Engineer: A lone tyrosine sits amid the hydrophobic and charged side chains of this site, on a DUF222 domain-containing protein from Mycobacteriales.

The target sequence is: MFAEADRLDGEARLLEEFAEDRYASSARLYTGGSSAFIRSLSVADDQLKEARALRTEACEYRRVAAFMAEQEQQASPGPARGDE

The starting minibinder is: SEEEKEDEEEFEKLKKIFETYSELFERFMEGLEEYVEVLDPEAKEEYIKEYEKIKKKMKKAKNKKEASSVMFQFLNLLVKIKKKLKELEKLAQ

Folding the sequences together gives this model.
């Protein structure tokens, strides 16, 4: 689960880089206030939203892994209950 | 009119886009913290001050033209910060 979370964060980083290239190009290529400017920023916005979803999923994988580790610790015989 | 309706839709879209890009700004600030000991810690504080000014301007924006101008300023800030991050990552290699 932790390796999968890292992979998802890596995919999110790539999407963020694509979006960054796009909005940098949009700032140089389009007149502000044009519909073309806004549409180009919307493409980058979609990429950033997808990246956020991947990062949220990665966070969920890490949270579940931590929860499973805690459950295994609680299910194990503890010192207070090691007698029987 | 149809033109006024389209402008209002694009204005609201720019505000939503601004929120998404603000999340990216926050991650850029987190990335700068990794390099702060090597670097110019005043640059991070300066970027935050610039962002707060841009955020206030977006709150005051009343139409598509004003919001687009603010968004353009924000894009220039994000580009500047990314260039700084790339320089830092290169030095860390």
């Amino acid at each position: 689960m932790f390796a999968e979370a890292d992979r998802l964060d890596g995919e999110a980083r790539l999407l963020e880089e694509f979006a960054e290239d796009r909005y940098a190009s949009s700032a140089r290529l389009y007149t502000g206030g044009s519909s073309a400017f806004i549409r180009s920023l919307s493409v980058a916005d979609d990429q950033l939203k997808e990246a956020r979803a991947l990062r949220t999923e990665a966070c969920e994988y890490r949270r579940v892994a931590a929860f499973m580790a805690e459950q295994e610790q609680q299910a194990s015989p503890g010192p207070a209950r090691g007698d029987e | 009119s149809e033109e006024e309706k389209e402008d209002e839709e694009e204005f609201e879209k720019l505000k939503k886009i601004f929120e998404t890009y603000s999340e990216l700004f926050e991650r850029f600030m987190e990335g700068l913290e990794e390099y702060v000991e090597v670097l110019d810690p005043e640059a991070k504080e300066e970027y935050i001050k610039e962002y707060e000014k841009i955020k206030k301007k977006m709150k005051k924006a009343k139409n598509k033209k004003e919001a687009s101008s603010v968004m353009f300023q924000f894009l220039n800030l994000l580009v500047k910060i990314k260039k700084k991050l790339k320089e830092l990552e290169k030095l860390a290699q």

How do they meet?

Analyst: The binder's first and third helices lie against that tyrosine, Y23, and the target's F37, I38, L41 and L48, with polar contacts around them. Every structure and binding effect here, however plausible, is computed rather than measured.

Engineer: Summarise what the binder mutation F28D does to binding.

Analyst: Predicted binding is reduced. F28 rests against target E20, whereas aspartate finds no steady partner, and packing against target R52 and R55 is also lost. An acid probably makes a poor neighbour for E20.

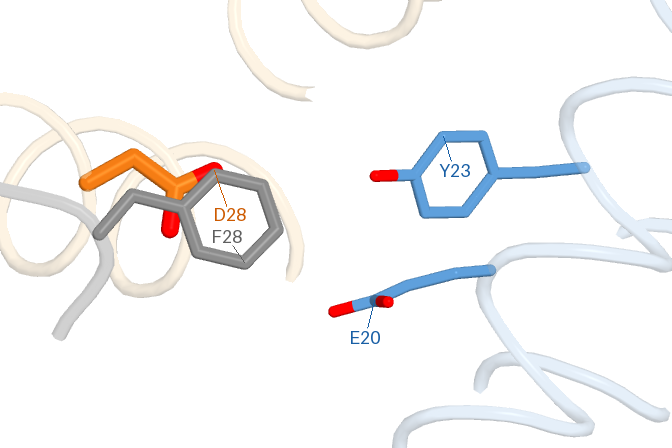
F28D with target E20 and Y23; the old side chain is gray, the new one orange and target residues blue. Here and below, any dashes link polar atoms that lie close in one sampled model; the discussion ignores those that don't recur across predictions.

Engineer: Your verdict on K84E: a help, a hindrance or neither?

Analyst: A large predicted hindrance. K84, on the binder's third helix, has no steady target contact, yet the mutant cannot be placed reliably on the target. The contacts don't explain this.

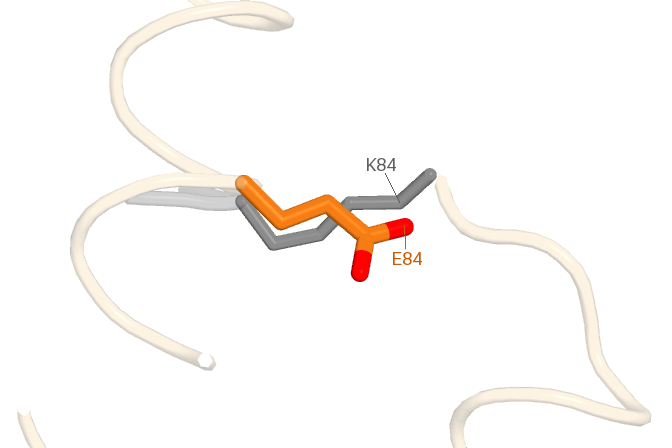
K84E laid onto the earlier pose, with no target residue close enough to draw.

Engineer: Is I17L worth pursuing?

Analyst: Not for binding, which is predicted to stay about the same. Either hydrophobic side chain reaches from the first helix to target L41 and D45, although neighbouring packing thins with leucine. The starting design remains the running best.

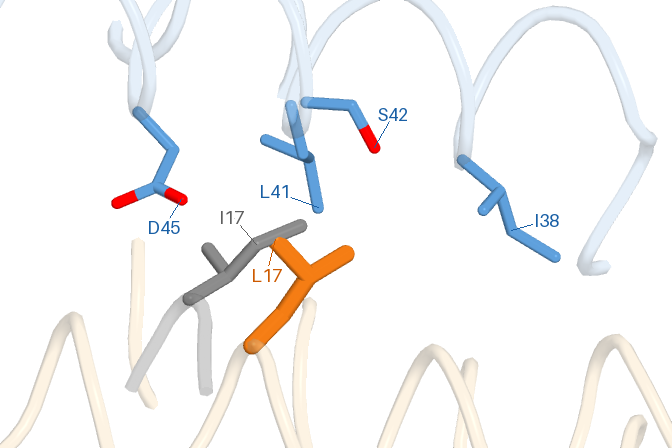
I17L with target I38, L41, S42 and D45.

Engineer: What is the consequence of L75I?

Analyst: Enhanced binding is predicted, making this the running best. On the third helix, leucine meets target Y23, A27, F37 and L41. Isoleucine keeps all but A27, while binder Y21 and V79 lose some packing. Its branch near the backbone may fit this hydrophobic patch better, but the contacts show no obvious gain.

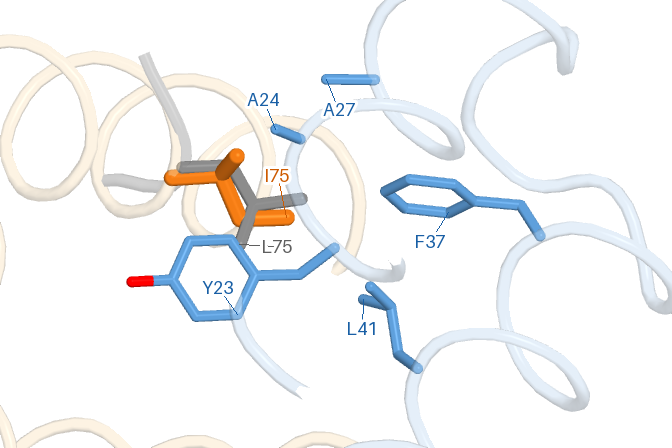
L75I with target Y23, A24, A27, F37 and L41.

Engineer: Does L24D help or hinder?

Analyst: It hinders badly in the prediction. L24, on the first helix, nestles against target Y23 and L48, and with aspartate no dependable bound arrangement emerges. Burying a short acid there, near target E20, is probably costly.

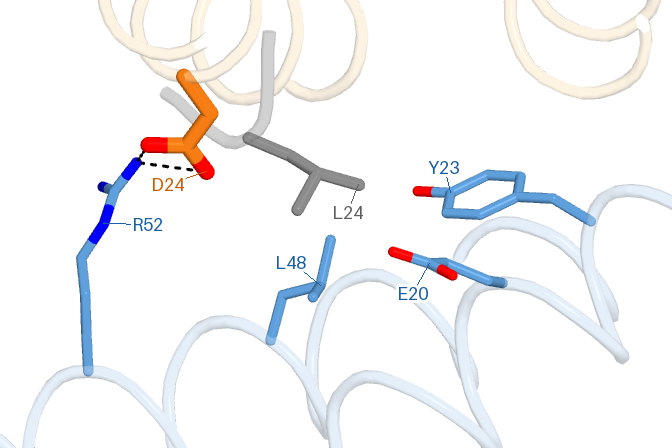
L24D with target E20, Y23, L48 and R52.

Engineer: Is the mutant combining K13D, L24M, L78S and V79L worth pursuing?

Analyst: No, it is expected to bind worse. Binder position 13 still grazes target I38, and 79 still meets target A24. The methionine trades target Y23 for E16 and E20, and the serine also gives up Y23. Uncovering that ring may hurt, but no single mutation can be blamed.

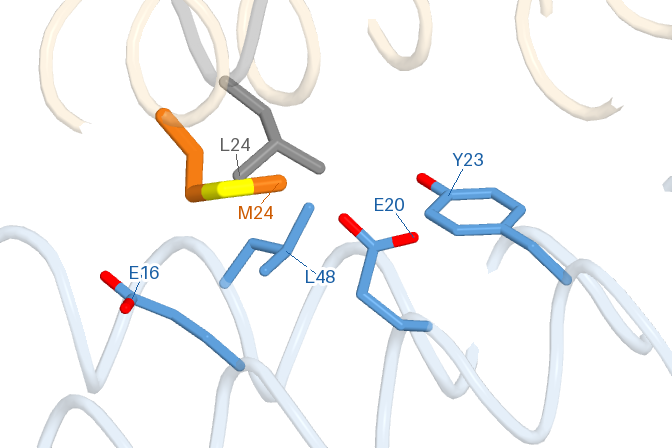
L24M with target E16, E20, Y23 and L48.

Engineer: Sum up K13R, K16L, R27M and F28P together.

Analyst: Greatly reduced binding is predicted. The new arginine settles against target I38, but the leucine loses a faint touch on target D45, the methionine loses the salt bridge to target E16, and the proline leaves target E20. Proline may also distort the first helix, though its share is not isolated.

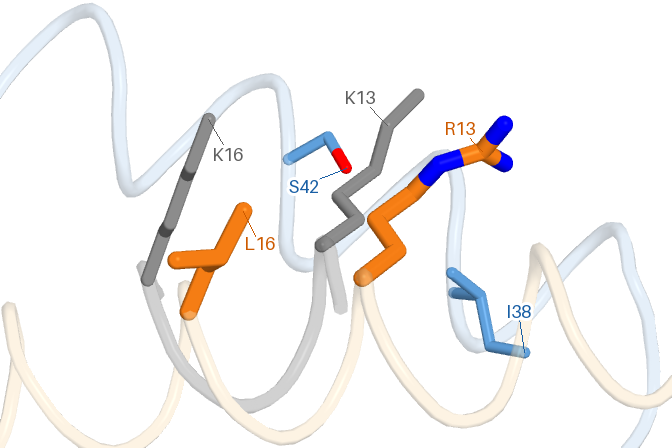
K13R and K16L with target I38 and S42.

Engineer: Is S68T a help, a hindrance or neither?

Analyst: Neither, as modelled. This third-helix serine skims the target's G32 and G33 loop, F37 and I38. Threonine's extra methyl brings firmer contact with G33 and F37, but binder E10 loses its packing against target S35, perhaps offsetting that.

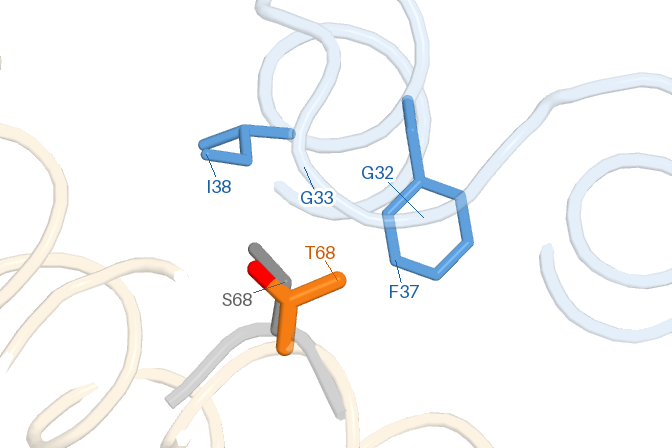
S68T with target G32, G33, F37 and I38.

Engineer: Would you pursue K13L, L14Q, I75S and L78K together?

Analyst: No, predicted binding is far worse, with no credible docking. Binder K13 only brushes the target, but L14 covers target I38, I75 covers target Y23, F37 and L41, and L78 shares Y23. Making those three polar plausibly dismantles the hydrophobic interface, though their effects cannot be separated.

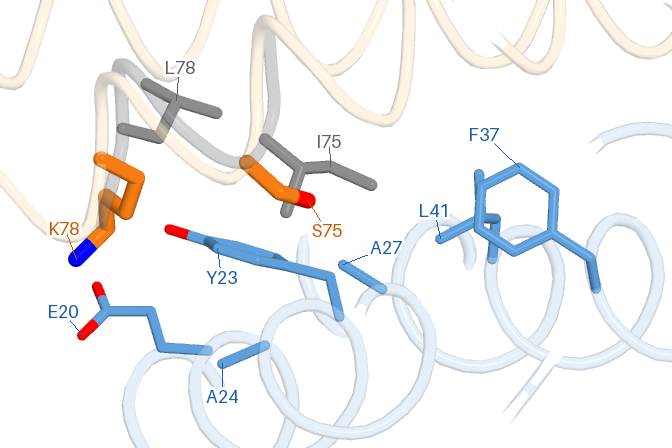
I75S and L78K laid onto the earlier pose, with target E20, Y23, A24, A27, F37 and L41.

Engineer: What does L24H do to binding?

Analyst: It enhances predicted binding, and joins L75I in the running best. Histidine gives up target Y23, keeps L48, and reaches E16 and E20, hydrogen bonding to E20. A ring that both packs and donates a hydrogen bond seems to suit this border between hydrophobic and acidic surface.

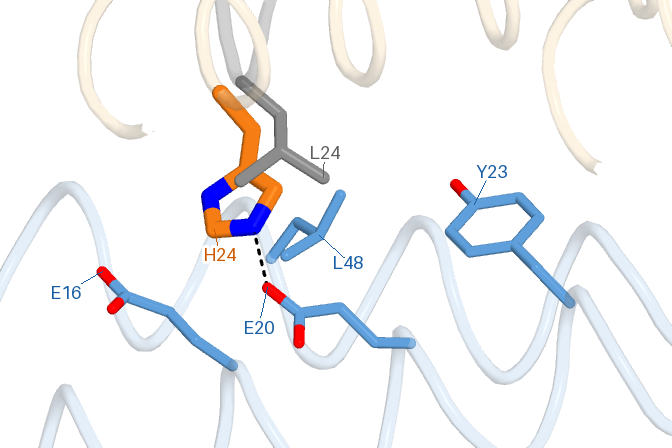
L24H with target E16, E20, Y23 and L48.

Engineer: And your verdict on S68A?

Analyst: Neither help nor hindrance is predicted. In the running best, the serine hydrogen bonds to the backbone of target G33. Alanine cannot, but still lies against target G32, so that bond appears dispensable.

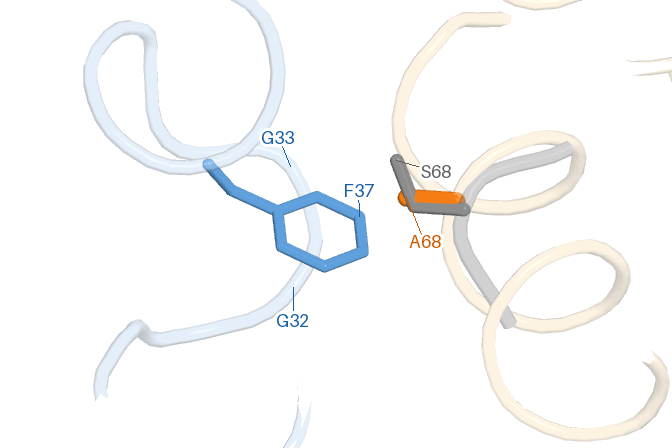
S68A with target G32, G33 and F37.

Engineer: Is H24N worth taking further?

Analyst: No, it is computed to bind far worse. Histidine spans target E16, E20 and L48, while the asparagine mutant has no trustworthy placement. Asparagine can also donate hydrogen bonds, so the ring's reach and packing probably matter too.

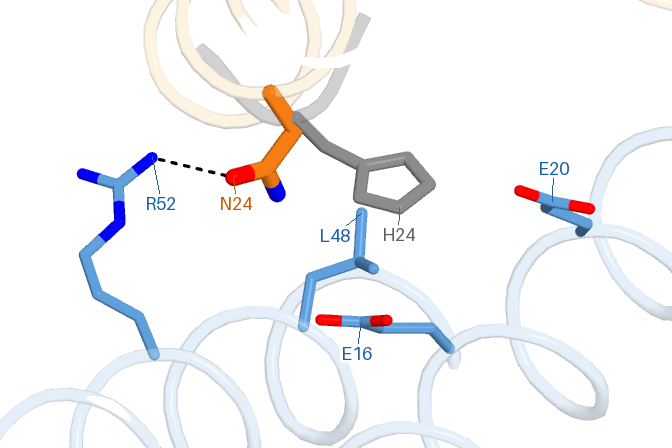
H24N with target E16, E20, L48 and R52.

Engineer: Summarise the effect of R27H.

Analyst: Predicted binding is essentially unaltered. In the running best, this first-helix arginine sits near the like charge of target R52. Histidine rests against R52 instead, but easing that apparent repulsion brings no clear benefit.

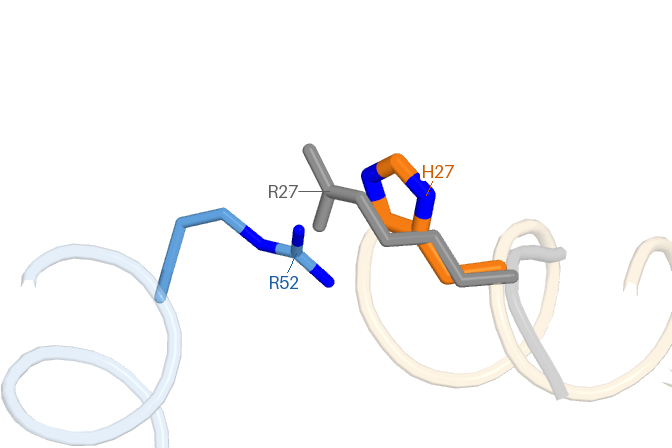
R27H with target R52.

Engineer: Do K13N, L14A, H24F and K82H together help or hinder?

Analyst: They are a severe predicted hindrance, leaving the bound arrangement uncertain. The replaced residues supply packing on target I38, hydrogen bonds to target S42 and E20, and salt bridges to target E20 and D21. Phenylalanine keeps a ring but cannot donate histidine's hydrogen bond; any of the four mutations could contribute.

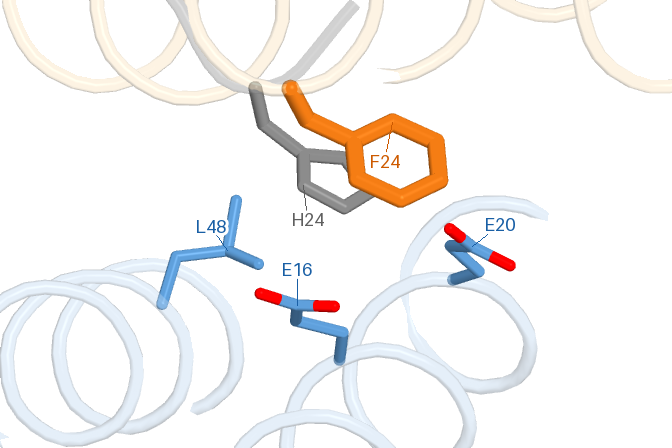
H24F laid onto the earlier pose, with target E16, E20 and L48.

Engineer: Is there reason to pursue E23D?

Analyst: Not for binding, which is modelled as about unchanged. This first-helix glutamate has no steady partner in the running best, and the shorter aspartate only grazes target R52.

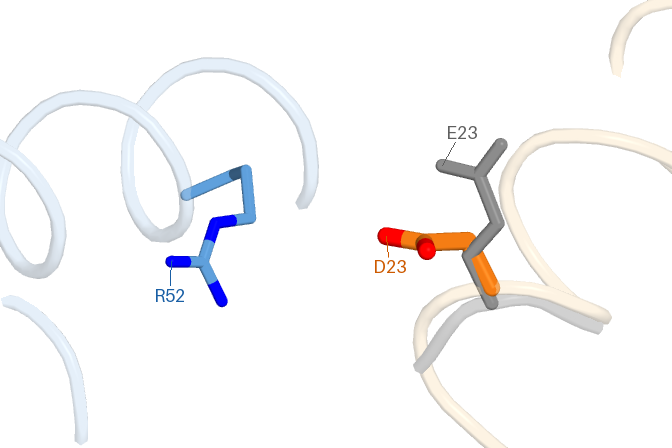
E23D with target R52.

Engineer: What follows from I75V?

Analyst: Reduced binding is predicted. Both side chains meet target Y23 and A27, while binder M71 gains contact with target L41 and binder S68 loses its packing on target G32. Valine has the same branching with one carbon fewer, so it may underfill the patch.

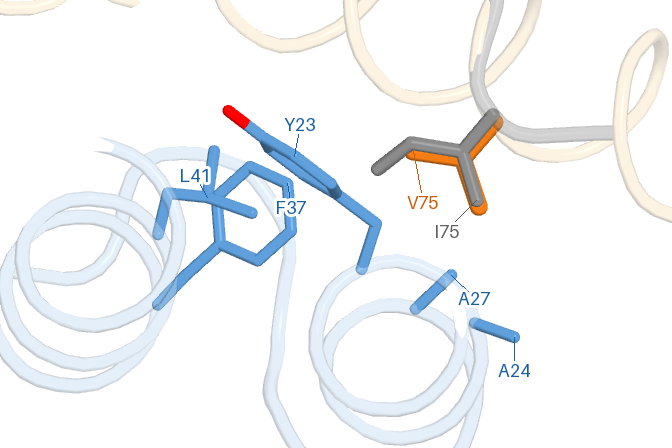
I75V with target Y23, A24, A27, F37 and L41.

Engineer: K16W: help, hindrance or neither?

Analyst: Neither, by prediction. Lysine and tryptophan alike scarcely reach target D45 from the first helix, so the added bulk seems to go unused. The running best still carries just L75I and L24H.

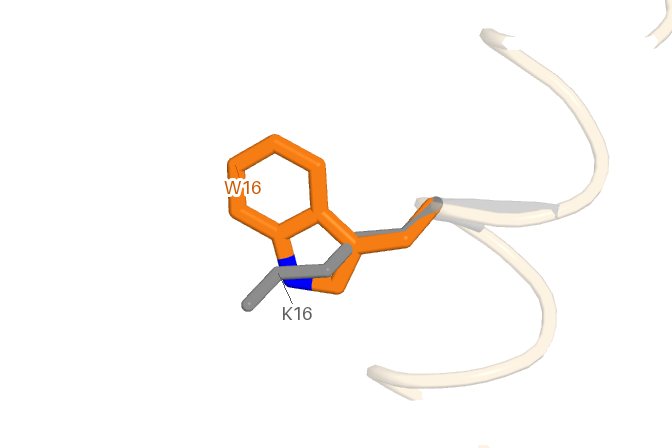
K16W, with no target residue close enough to draw.

Engineer: Is the mutant with E6K, Y21F, V79T and K82R worth pursuing?

Analyst: Yes, it is predicted to bind better and becomes the running best. Binder K6 turns a faint touch on target S35 into a hydrogen bond. Where binder Y21 meets only target Y23, phenylalanine adds L41, A44 and L48, perhaps settling in more easily without the hydroxyl. The threonine loosens contact with target A24. The arginine keeps the salt bridges to target E20 and D21 and adds packing on E20, though it approaches the like charge of target R13. The credit belongs to the set.

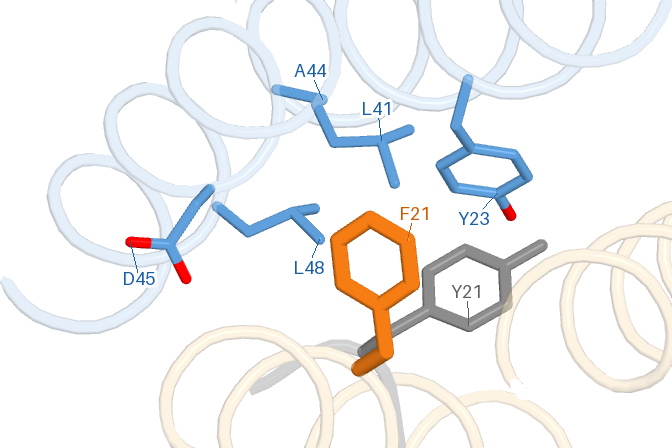
Y21F with target Y23, L41, A44, D45 and L48.

Engineer: Which design is best overall?

Analyst: That one, carrying E6K, Y21F, L24H, L75I, V79T and K82R. It is predicted to bind far better than the start, with a confidently modelled interface.

Its sequence is: SEEEKKDEEEFEKLKKIFETFSEHFERFMEGLEEYVEVLDPEAKEEYIKEYEKIKKKMKKAKNKKEASSVMFQFINLLTKIRKKLKELEKLAQ

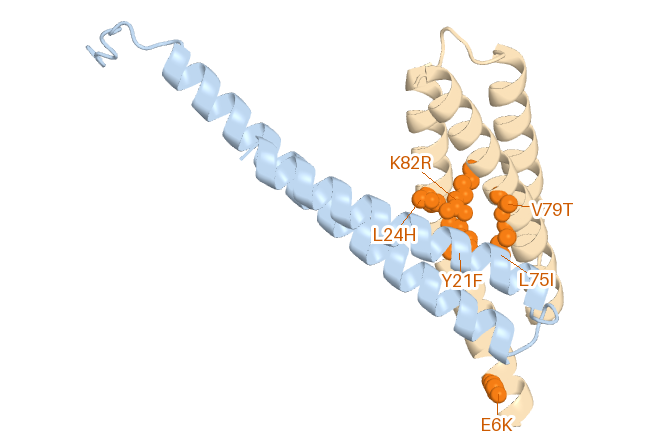
The whole final complex, with the target pale blue, the binder pale orange and side chains that differ from the start as orange spheres.

Engineer: So what does this target want from a binder?

Analyst: The predictions favor hydrophobic cover over target Y23, F37, I38, L41 and L48, supplied by binder L14, I17, F21, I75 and L78. Position 75 prefers isoleucine to leucine or valine, while 17 accepts leucine too. Facing the target's acidic E16, E20 and D21, they favor histidine at binder position 24, phenylalanine kept at 28 and a positive side chain at 82. Binder F21 and R82, like K6 and T79, have support only as a group.

The substitutions tried alone at binder positions 16, 23, 27 and 68 change little. The predictions argue against aspartate or asparagine at 24, aspartate at 28, combinations that make the hydrophobic face polar, and glutamate at 84, even though the lysine there has no steady contact with the target.